# A nanobody against a helical face of a bacterial isomerase

An aspartate stands out from a helix of 5-carboxymethyl-2-hydroxymuconate Delta-isomerase from Rhodobacterales, the target of this work. Around it lie glutamates and several alanines, forming a surface that mixes negative charge with small nonpolar side chains.

Target sequence: MPHIVVEYAGLDLPEGLIEALTEAMAAHPEVPETAVKLRAYRADSFRLLSGETAFVNVTLRLMDTRPEVQHMELADAALAVLETHLPGSCALGVETASIPRSSFRKRGGLSEA

Starting binder, a 122-residue nanobody (VHH): QVQLVETGGGLVQAGGSLRLSCAASGNTVIILRIGWYRQAPGKQRELVAAITANGNPSYADSVQGRFTISRDNAKNAVYLQMNSLTPEDTAVYFCNAFALDPGSRIPFGFYWGQGTQVTVSS

Backbone model:
């Protein structure tokens, strides 16, 4: 189950970015399409010491049962999507966070087409 | 079906050089990011270098300044020039790609090569 958390400031997210991020994660053979969930948050205040004028940071929240190489594959894919949609003046970051399967509880899922 | 094939591995003395190649065969896809991972015995696979469709390279800190990644779009191939090799570079090197695949219902794809062995002797 990947939850995709986008944190950003200094620009509006370009059209199609959210769709591409969700689709890129869902394209992985070990990622169920119906498990992909994304949310985006604009920071009210920000400062970058690099001189870049904007940032987009993506955290991929992944079950701890996924192997580390799969974290790397998904992070690389997410970064590739960001690089394709965002200008060079935007700082980009992707990280993964492991979620304990033993304490995760959920309800959800609609009938699939 | 797209397949990635690595070549150029082998045995080399410390301080030497090798050049790895990764070629994509099969259906035409648009590679968005392609690169090299490596795995030493008993260790987890790690990213070494990657290059985007626009030709922007990135490198792991451990190889910065010694390795150079490049791509040849006409041949649909990527290369890793490895200089100043040390025994710590000994590993199986895998090519990995993330691509647009317009023939798929979800129009992206993930691909791995079979790996090529690099051995650096002292």
């Amino acid at each position: 189950m990947p939850h995709i958390v986008v944190e950003y400031a200094g620009l509006d997210l370009p059209e199609g970015l959210i769709e591409a991020l969700t689709e890129a994660m869902a394209a992985h053979p070990e990622v169920p399409e119906t498990a992909v969930k994304l949310r985006a948050y604009r920071a009210d205040s920000f400062r970058l010491l690099s001189g870049e004028t904007a940032f987009v940071n993506v955290t991929l929240r992944l079950m701890d049962t996924r192997p580390e190489v799969q974290h790397m594959e998904l992070a690389d894919a997410a970064l590739a999507v960001l690089e394709t949609h965002l200008p060079g003046s935007c700082a980009l970051g992707v990280e993964t966070a492991s979620i304990p399967r033993s304490s995760f509880r959920k309800r959800g899922g609609l009938s699939e087409a | 079906q797209v397949q990635l094939v690595e070549t150029g591995g082998g045995l080399v003395q410390a301080g030497g050089s090798l050049r790895l190649s990764c070629a994509a065969s099969g259906n035409t896809v648009i590679i968005l990011r392609i690169g090299w991972y490596r795995q030493a015995p008993g260790k987890q696979r790690e990213l070494v270098a990657a290059i985007t469709a626009n030709g922007n390279p990135s490198y792991a800190d451990s190889v910065q300044g010694r390795f150079t990644i490049s791509r040849d779009n006409a041949k649909n191939a990527v290369y890793l020039q490895m200089n100043s090799l040390t025994p710590e570079d000994t590993a199986v090197y895998f090519c990995n790609a993330f691509a647009l695949d317009p023939g798929s219902r979800i129009p992206f794809g993930f691909y791995w090569g079979q790996g090529t062995q690099v051995t650096v002797s002292s």

All structures and outcomes here were computed, and none was measured. Numbering runs sequentially along each chain, without an antibody numbering scheme.

In the starting model, binder Arg33 in CDR1 formed a salt bridge with that aspartate, target Asp76. CDR3 laid Phe98, Ile106, Phe108 and Phe110 against the target, while framework residues Tyr37, Arg45 and Trp112 met the helix around target Val69, Met72 and Glu73. Each variant was made from the best design so far, called the parent, and all substitutions were in the binder.

## 1. Gly109→Ala + Phe110→Tyr

In CDR3, Gly109 grazed target Ala27, and Phe110 rested against target Ala27, His28, Glu73 and Ala77. Predicted affinity fell sharply, so the parent was kept. No reliable pose emerged. Alanine may have restricted a backbone that needed glycine's freedom, or the tyrosine hydroxyl may have lacked a partner, but the two effects could not be separated.

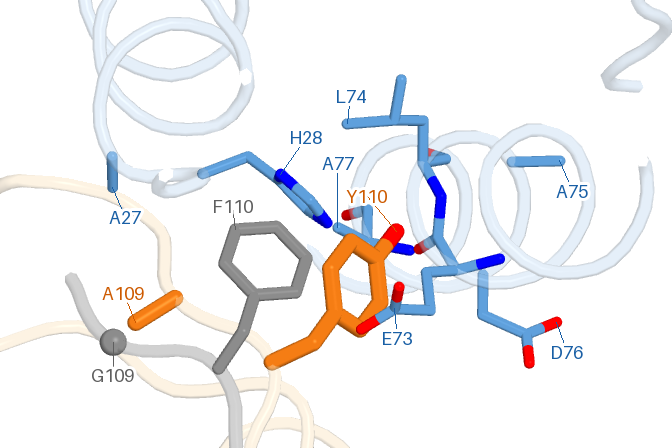
Gly109→Ala + Phe110→Tyr overlaid on the parent's pose, with old side chains gray, new ones orange, and target residues including Ala27, His28, Glu73 and Ala77 blue. In every panel, a dashed line is a polar contact in that particular model; the text follows the consensus of the predictions, so the two can differ.

## 2. Asn96→Phe

Asn96, at the base of CDR3, only brushed target Glu73. With Asn96→Phe, the modelled association deteriorated greatly, and the substitution was dropped. The complex could not be placed with confidence. A bulky nonpolar ring probably fitted poorly in a spot held by a small amide near a carboxylate.

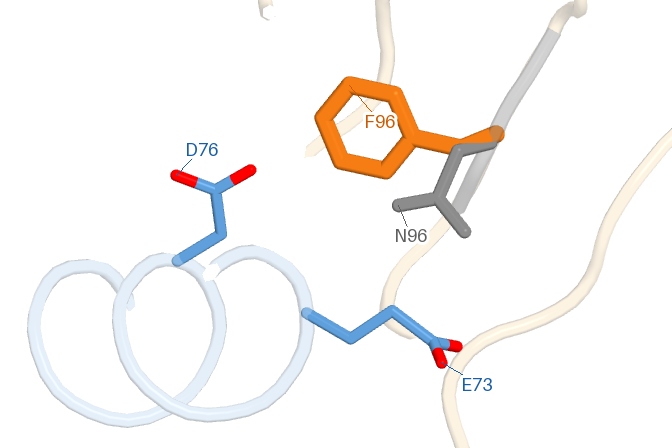
Asn96→Phe overlaid on the parent's pose, with target Glu73 and Asp76.

## 3. Ile106→Leu

Ile106 in CDR3 lay against target Glu23, Ala26, Ala27 and Glu33. The binder bearing Ile106→Leu was predicted to engage the target more tightly than the parent, and it became the new parent. Leucine touched the same residues, so the contacts alone did not explain the gain. Moving the branch one carbon farther from the backbone may have eased the fit.

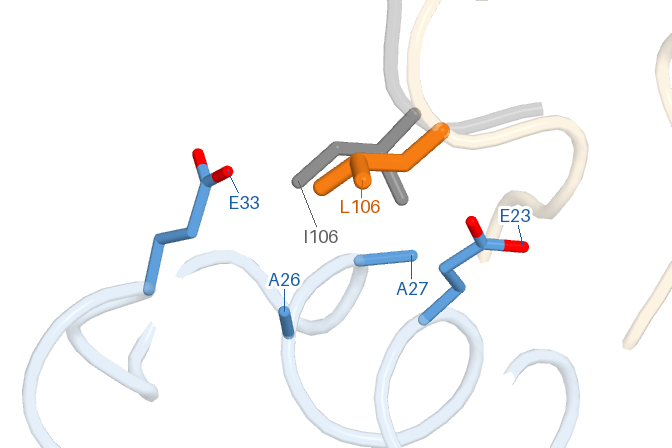
Ile106→Leu beside target Glu23, Ala26, Ala27 and Glu33.

## 4. Leu32→Ala + Leu106→Val

Leu32 in CDR1 lightly touched target Ala80 and Thr84, while Leu106 covered the patch around target Ala26 and Ala27. Computed affinity dropped steeply, and neither substitution was kept. There was no trustworthy pose to inspect. Both changes shortened a leucine, so either could have removed nonpolar surface that supported a loop or the interface.

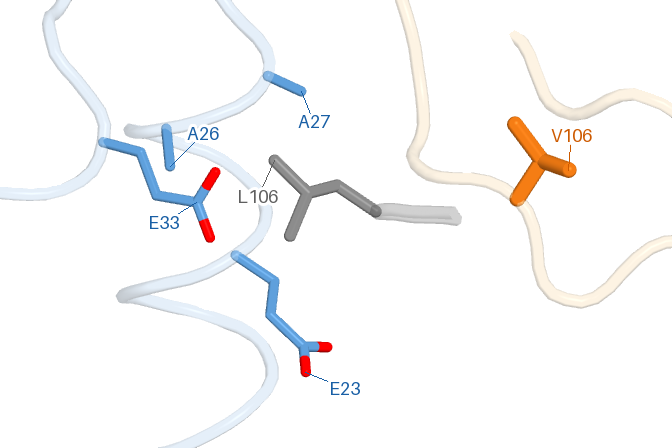
Leu106→Val overlaid on the parent's pose, with target Glu23, Ala26, Ala27 and Glu33.

## 5. Arg33→Tyr + Asp101→Leu + Arg105→Gly

Binder Arg33 lay against target Asp76. In CDR3, Asp101 had no steady contact, and Arg105 formed a salt bridge with target Glu33. With these substitutions, the predicted association weakened greatly, and the parent stood.

Tyr33 packed against target Asp76 and hydrogen-bonded to it, but Leu101 and Gly105 made no lasting contact. Binder Arg45 also left target Val69, and binder Leu106 left target Ala27. Removing two arginines from an acidic interface was a plausible cause, although no single change could be blamed.

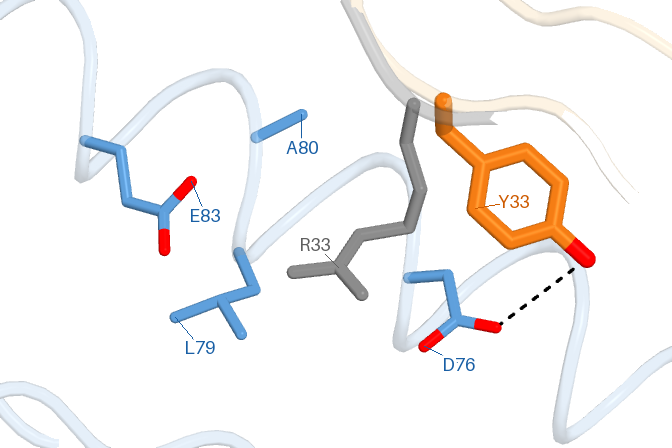
Arg33→Tyr beside target Asp76, Leu79, Ala80 and Glu83.

## 6. Phe108→Val

Phe108 in CDR3 spanned target Ala20, Glu23, Ala24 and Val81. The binder bearing Phe108→Val was predicted to hold the target far less tightly than the parent and was set aside. Its pose was uncertain. Alanines leave shallow spaces on a helix that a broad ring can fill, and valine was probably too short to do so.

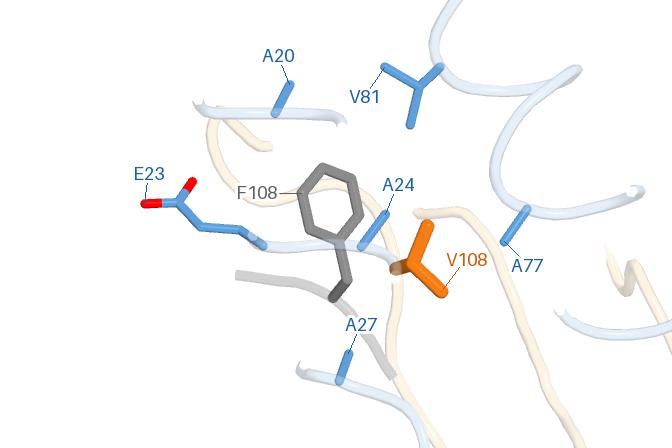
Phe108→Val with target Ala20, Glu23, Ala24 and Val81 among the residues drawn.

## 7. Ala53→Ile + Phe110→Trp

Ala53 in CDR2 had no steady contact, while Phe110 met target Ala27, His28, Glu73 and Ala77. Predicted affinity rose, and both substitutions were carried forward.

Ile53 reached target Thr84. Trp110 kept target His28, Glu73 and Ala77 and exchanged Ala27 for Pro29. Binder Asn54 gained packing against target Glu83, and binder Tyr37 gained a hydrogen bond to target Glu73. Meanwhile Tyr37 lost target Val69 and Met72, and binder Arg45 lost target Val69. The larger side chains seemed to extend the packing and shift the binder's seat, though neither was tested alone.

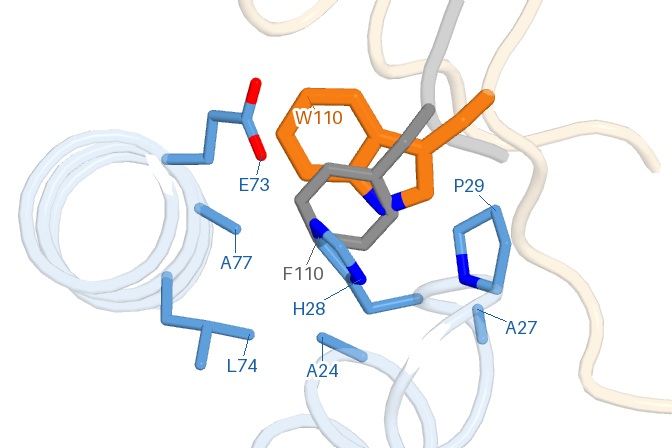
Phe110→Trp with target residues including His28, Pro29, Glu73 and Ala77.

## 8. Asn56→Ser + Ser58→Asn

In CDR2, Asn56 hydrogen-bonded to target Glu83, and Ser58 had no regular partner. With this exchange, the modelled association deteriorated, and the parent was retained.

Ser56 kept the hydrogen bond, and Asn58 just reached target Asp76. Binder Tyr37 regained target Val69 and binder Arg45 formed a salt bridge with target Glu73, while binder Pro107 lost target Glu23. These mixed changes offered no clear explanation.

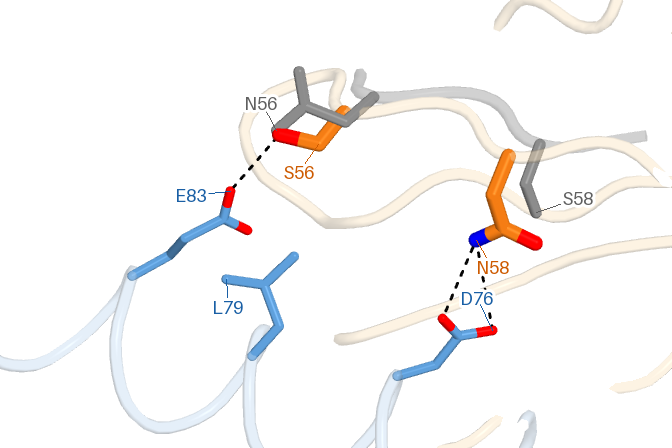
Asn56→Ser + Ser58→Asn near target Asp76, Leu79 and Glu83.

## 9. Asp101→Leu

Asp101 in CDR3 made no steady contact with the target. The binder bearing Asp101→Leu was expected to engage less tightly than the parent and was not kept.

Leu101 found no partner either, yet binder Arg105, Leu106 and Pro107 lost their respective contacts with target Glu33, Ala26 and Glu23. The aspartate may have helped to shape the loop that presented those residues.

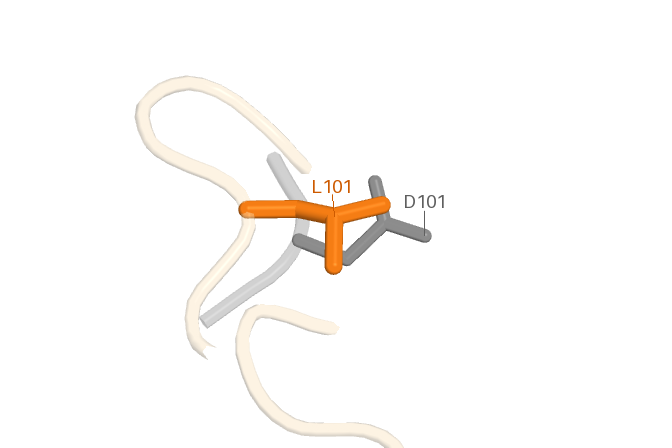
Asp101→Leu, with no target residue close enough to be drawn.

## 10. Arg33→Lys

In this parent, binder Arg33 packed against target Glu73 and Asp76 and formed a salt bridge with Asp76. Computed affinity fell heavily, so arginine stayed. The model gave no dependable pose. Because lysine preserved the positive charge, the loss suggested a need for arginine's longer reach or its flat guanidinium group, which can offer a carboxylate paired hydrogen bonds.

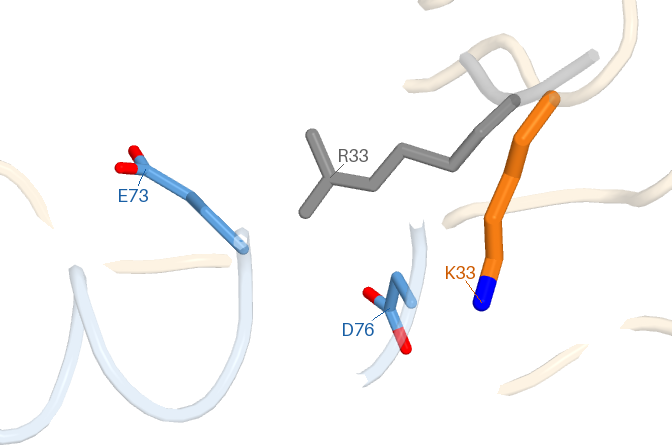
Arg33→Lys beside target Glu73 and Asp76.

## 11. Arg33→Lys + Phe98→Leu + Leu106→Phe

Binder Arg33 held target Asp76, Phe98 covered target Ala24 and Ala77, and Leu106 lay on target Ala26 and Ala27. With all three replaced, the predicted association deteriorated severely, and the variant was discarded. No convincing pose was found. Arg33→Lys had done similar damage alone, so little could be learned about the two CDR3 changes.

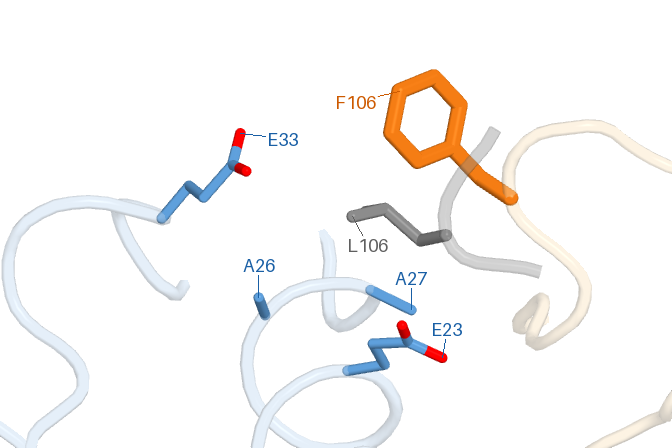
Leu106→Phe beside target Glu23, Ala26, Ala27 and Glu33.

## 12. Ile31→Val + Ser104→Pro

Neither Ile31 in CDR1 nor Ser104 in CDR3 touched the target consistently. The binder bearing both substitutions was modelled as binding less tightly than the parent, which stayed in place. The new residues also made no steady contact, leaving the decline unexplained. Proline's restriction of the CDR3 backbone was one possibility.

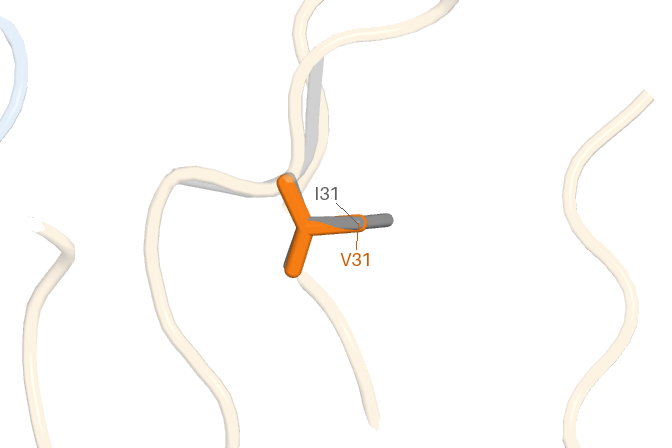
Ile31→Val, with no target residue near enough to be drawn.

## 13. Arg33→Tyr + Asn54→Gly

Binder Arg33 paired with target Asp76, and Asn54 in CDR2 leaned on target Glu83. Predicted affinity went far down, and the pair was rejected. The binder had no well-defined pose. Losing arginine was the likelier cause, given the result with lysine, but the glycine's effect was not isolated.

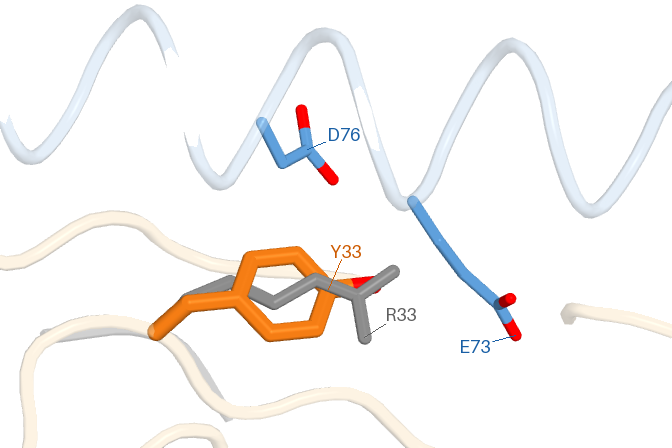
Arg33→Tyr overlaid on the parent's pose, with target Glu73 and Asp76.

## 14. Asn54→His

Asn54 packed against target Glu83 at the CDR2 end of the interface. With Asn54→His, the computed association became much weaker, and the parent was unchanged.

His54 kept that packing and added a hydrogen bond to the backbone of target Glu83. However, binder Arg105 lost its salt bridge with target Glu33, and binder Leu106 lost target Ala26. Accommodating the larger ring may have shifted the binder at CDR3's expense.

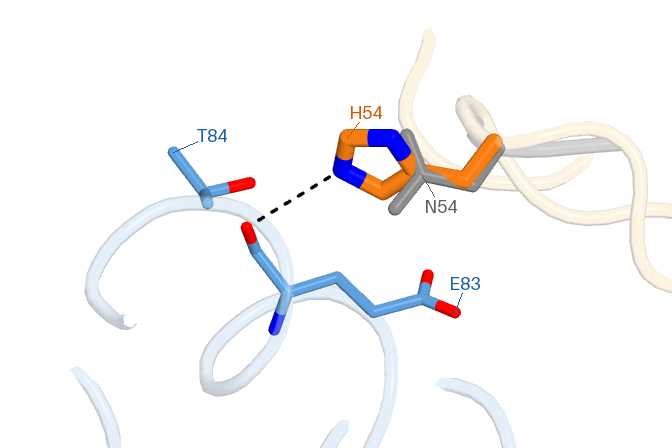
Asn54→His beside target Glu83 and Thr84.

## 15. Leu106→Val + Gly109→Pro

Leu106 rested on target Ala26 and Ala27, and Gly109 skimmed target Ala27. The binder bearing these substitutions was predicted to engage far less tightly than the parent and went no further. Its placement was unreliable. Valine shortened a packing side chain and proline stiffened a flexible position, so either might have disturbed CDR3.

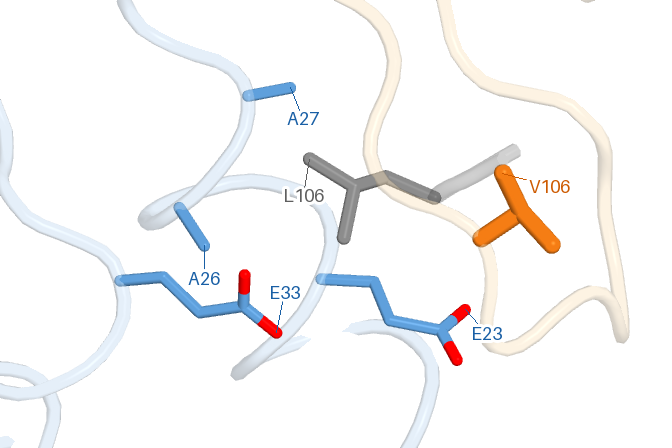
Leu106→Val beside target Glu23, Ala26, Ala27 and Glu33.

## 16. Leu32→Tyr

Leu32 in CDR1 made only glancing contact with target Ala80 and Thr84. Modelled affinity dropped markedly, so leucine was retained.

Tyr32 packed more fully against both residues, but binder Arg105, Leu106 and Pro107 lost target Glu33, Ala26 and Glu23, respectively. The ring may have acted as a wedge, gaining local contact while displacing CDR3.

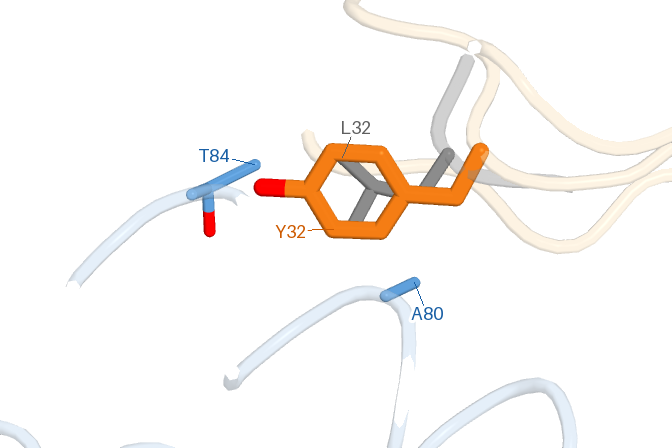
Leu32→Tyr beside target Ala80 and Thr84.

## 17. Arg33→Leu + Ala50→Gly + Phe98→Met

Binder Arg33 formed its salt bridge with target Asp76, Ala50 in CDR2 brushed the same aspartate, and Phe98 lay over target Ala24 and Ala77. With these substitutions, the predicted association deteriorated sharply, and none was kept. No credible pose resulted. Leucine could not pair with the carboxylate, which may have been enough, although the other changes could have contributed.

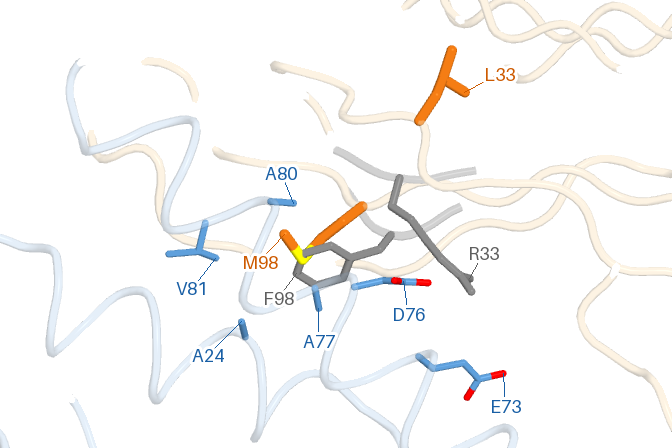
Arg33→Leu + Phe98→Met with target residues including Ala24, Glu73, Asp76 and Ala77.

## 18. Asn54→Gly + Asn56→Ser + Pro57→Ala

In CDR2, Asn54 packed against target Glu83, Asn56 hydrogen-bonded to it, and Pro57 had no steady contact. The binder bearing these substitutions was predicted to engage more tightly than the parent and replaced it.

Gly54 hydrogen-bonded to target Glu83 through its own backbone. Ser56 only grazed target Leu79 and Glu83, and Ala57 remained without a partner. Binder Ile53 gained target Ala80, while binder Pro107 lost target Glu23. A smaller, more flexible loop probably settled closer to the helix. The glycine and serine had each appeared in poorer variants, so the credit belonged to the combination.

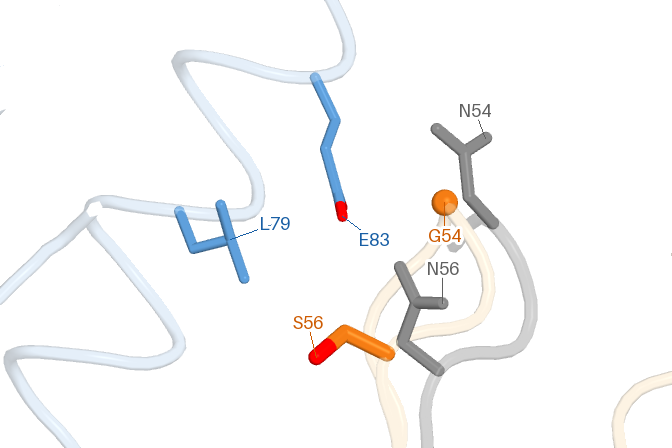
Asn54→Gly + Asn56→Ser beside target Leu79 and Glu83.

## 19. Ala50→Asn

Ala50 in CDR2 sat just within reach of target Asp76. Predicted affinity went down, and the parent was kept.

Asn50 packed against that aspartate and hydrogen-bonded to it. Binder Tyr37 gained packing against target Glu73, but framework Leu47 lost target Val69. The amide may have crowded a carboxylate already served by binder Arg33, or the new bond may not have repaid the cost of shedding water.

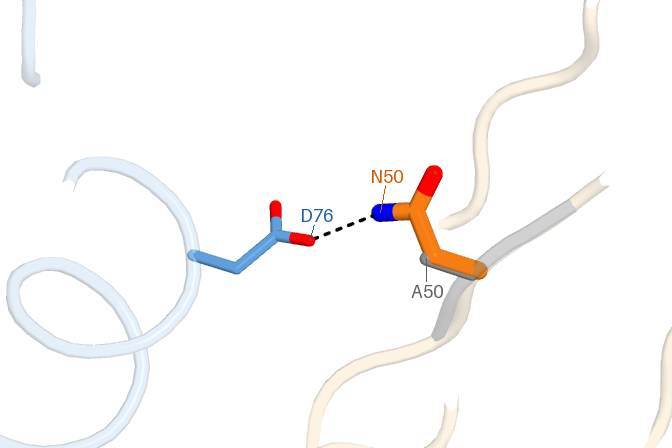
Ala50→Asn beside target Asp76.

## The resulting design

Variant 18 was the best overall, with a confidently modelled interface and predicted binding far better than the start. It carried Ala53→Ile + Asn54→Gly + Asn56→Ser + Pro57→Ala + Ile106→Leu + Phe110→Trp.

Final sequence: QVQLVETGGGLVQAGGSLRLSCAASGNTVIILRIGWYRQAPGKQRELVAAITIGGSASYADSVQGRFTISRDNAKNAVYLQMNSLTPEDTAVYFCNAFALDPGSRLPFGWYWGQGTQVTVSS

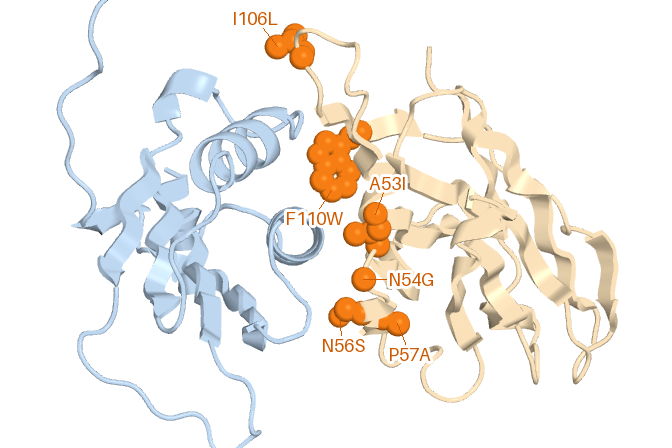
The whole final complex, with the target pale blue, the binder pale orange, and side chains that differ from the start as orange spheres.

## What this target wants from a binder

The predictions favored arginine at binder position 33, paired with target Asp76. Even lysine did not serve. They also favored broad aromatic side chains in CDR3: Phe108 over target Ala20, Glu23, Ala24 and Val81, Phe98 over target Ala24 and Ala77, and Trp110 against target His28, Pro29, Glu73 and Ala77. Of these, only position 108 was tested alone. Leucine was preferred to isoleucine at 106, although it was not among the final model's main contacts.

In CDR2, the favored combination placed nonpolar Ile53 on target Ala80 and Thr84, with Thr52 and the Gly54 backbone hydrogen-bonding to target Glu83. In the framework, Tyr37 hydrogen-bonded to target Glu73, and Leu47 covered target Val69 and Met72.

The predictions disfavored bulky rings at binder positions 32, 54 and 96, asparagine at 50, valine at 108 and leucine at 101. Replacements of Gly109 also fared badly, though always alongside another change. An added hydrogen bond or fuller local packing often came with losses elsewhere, so the models favored designs that fitted the whole helical face together.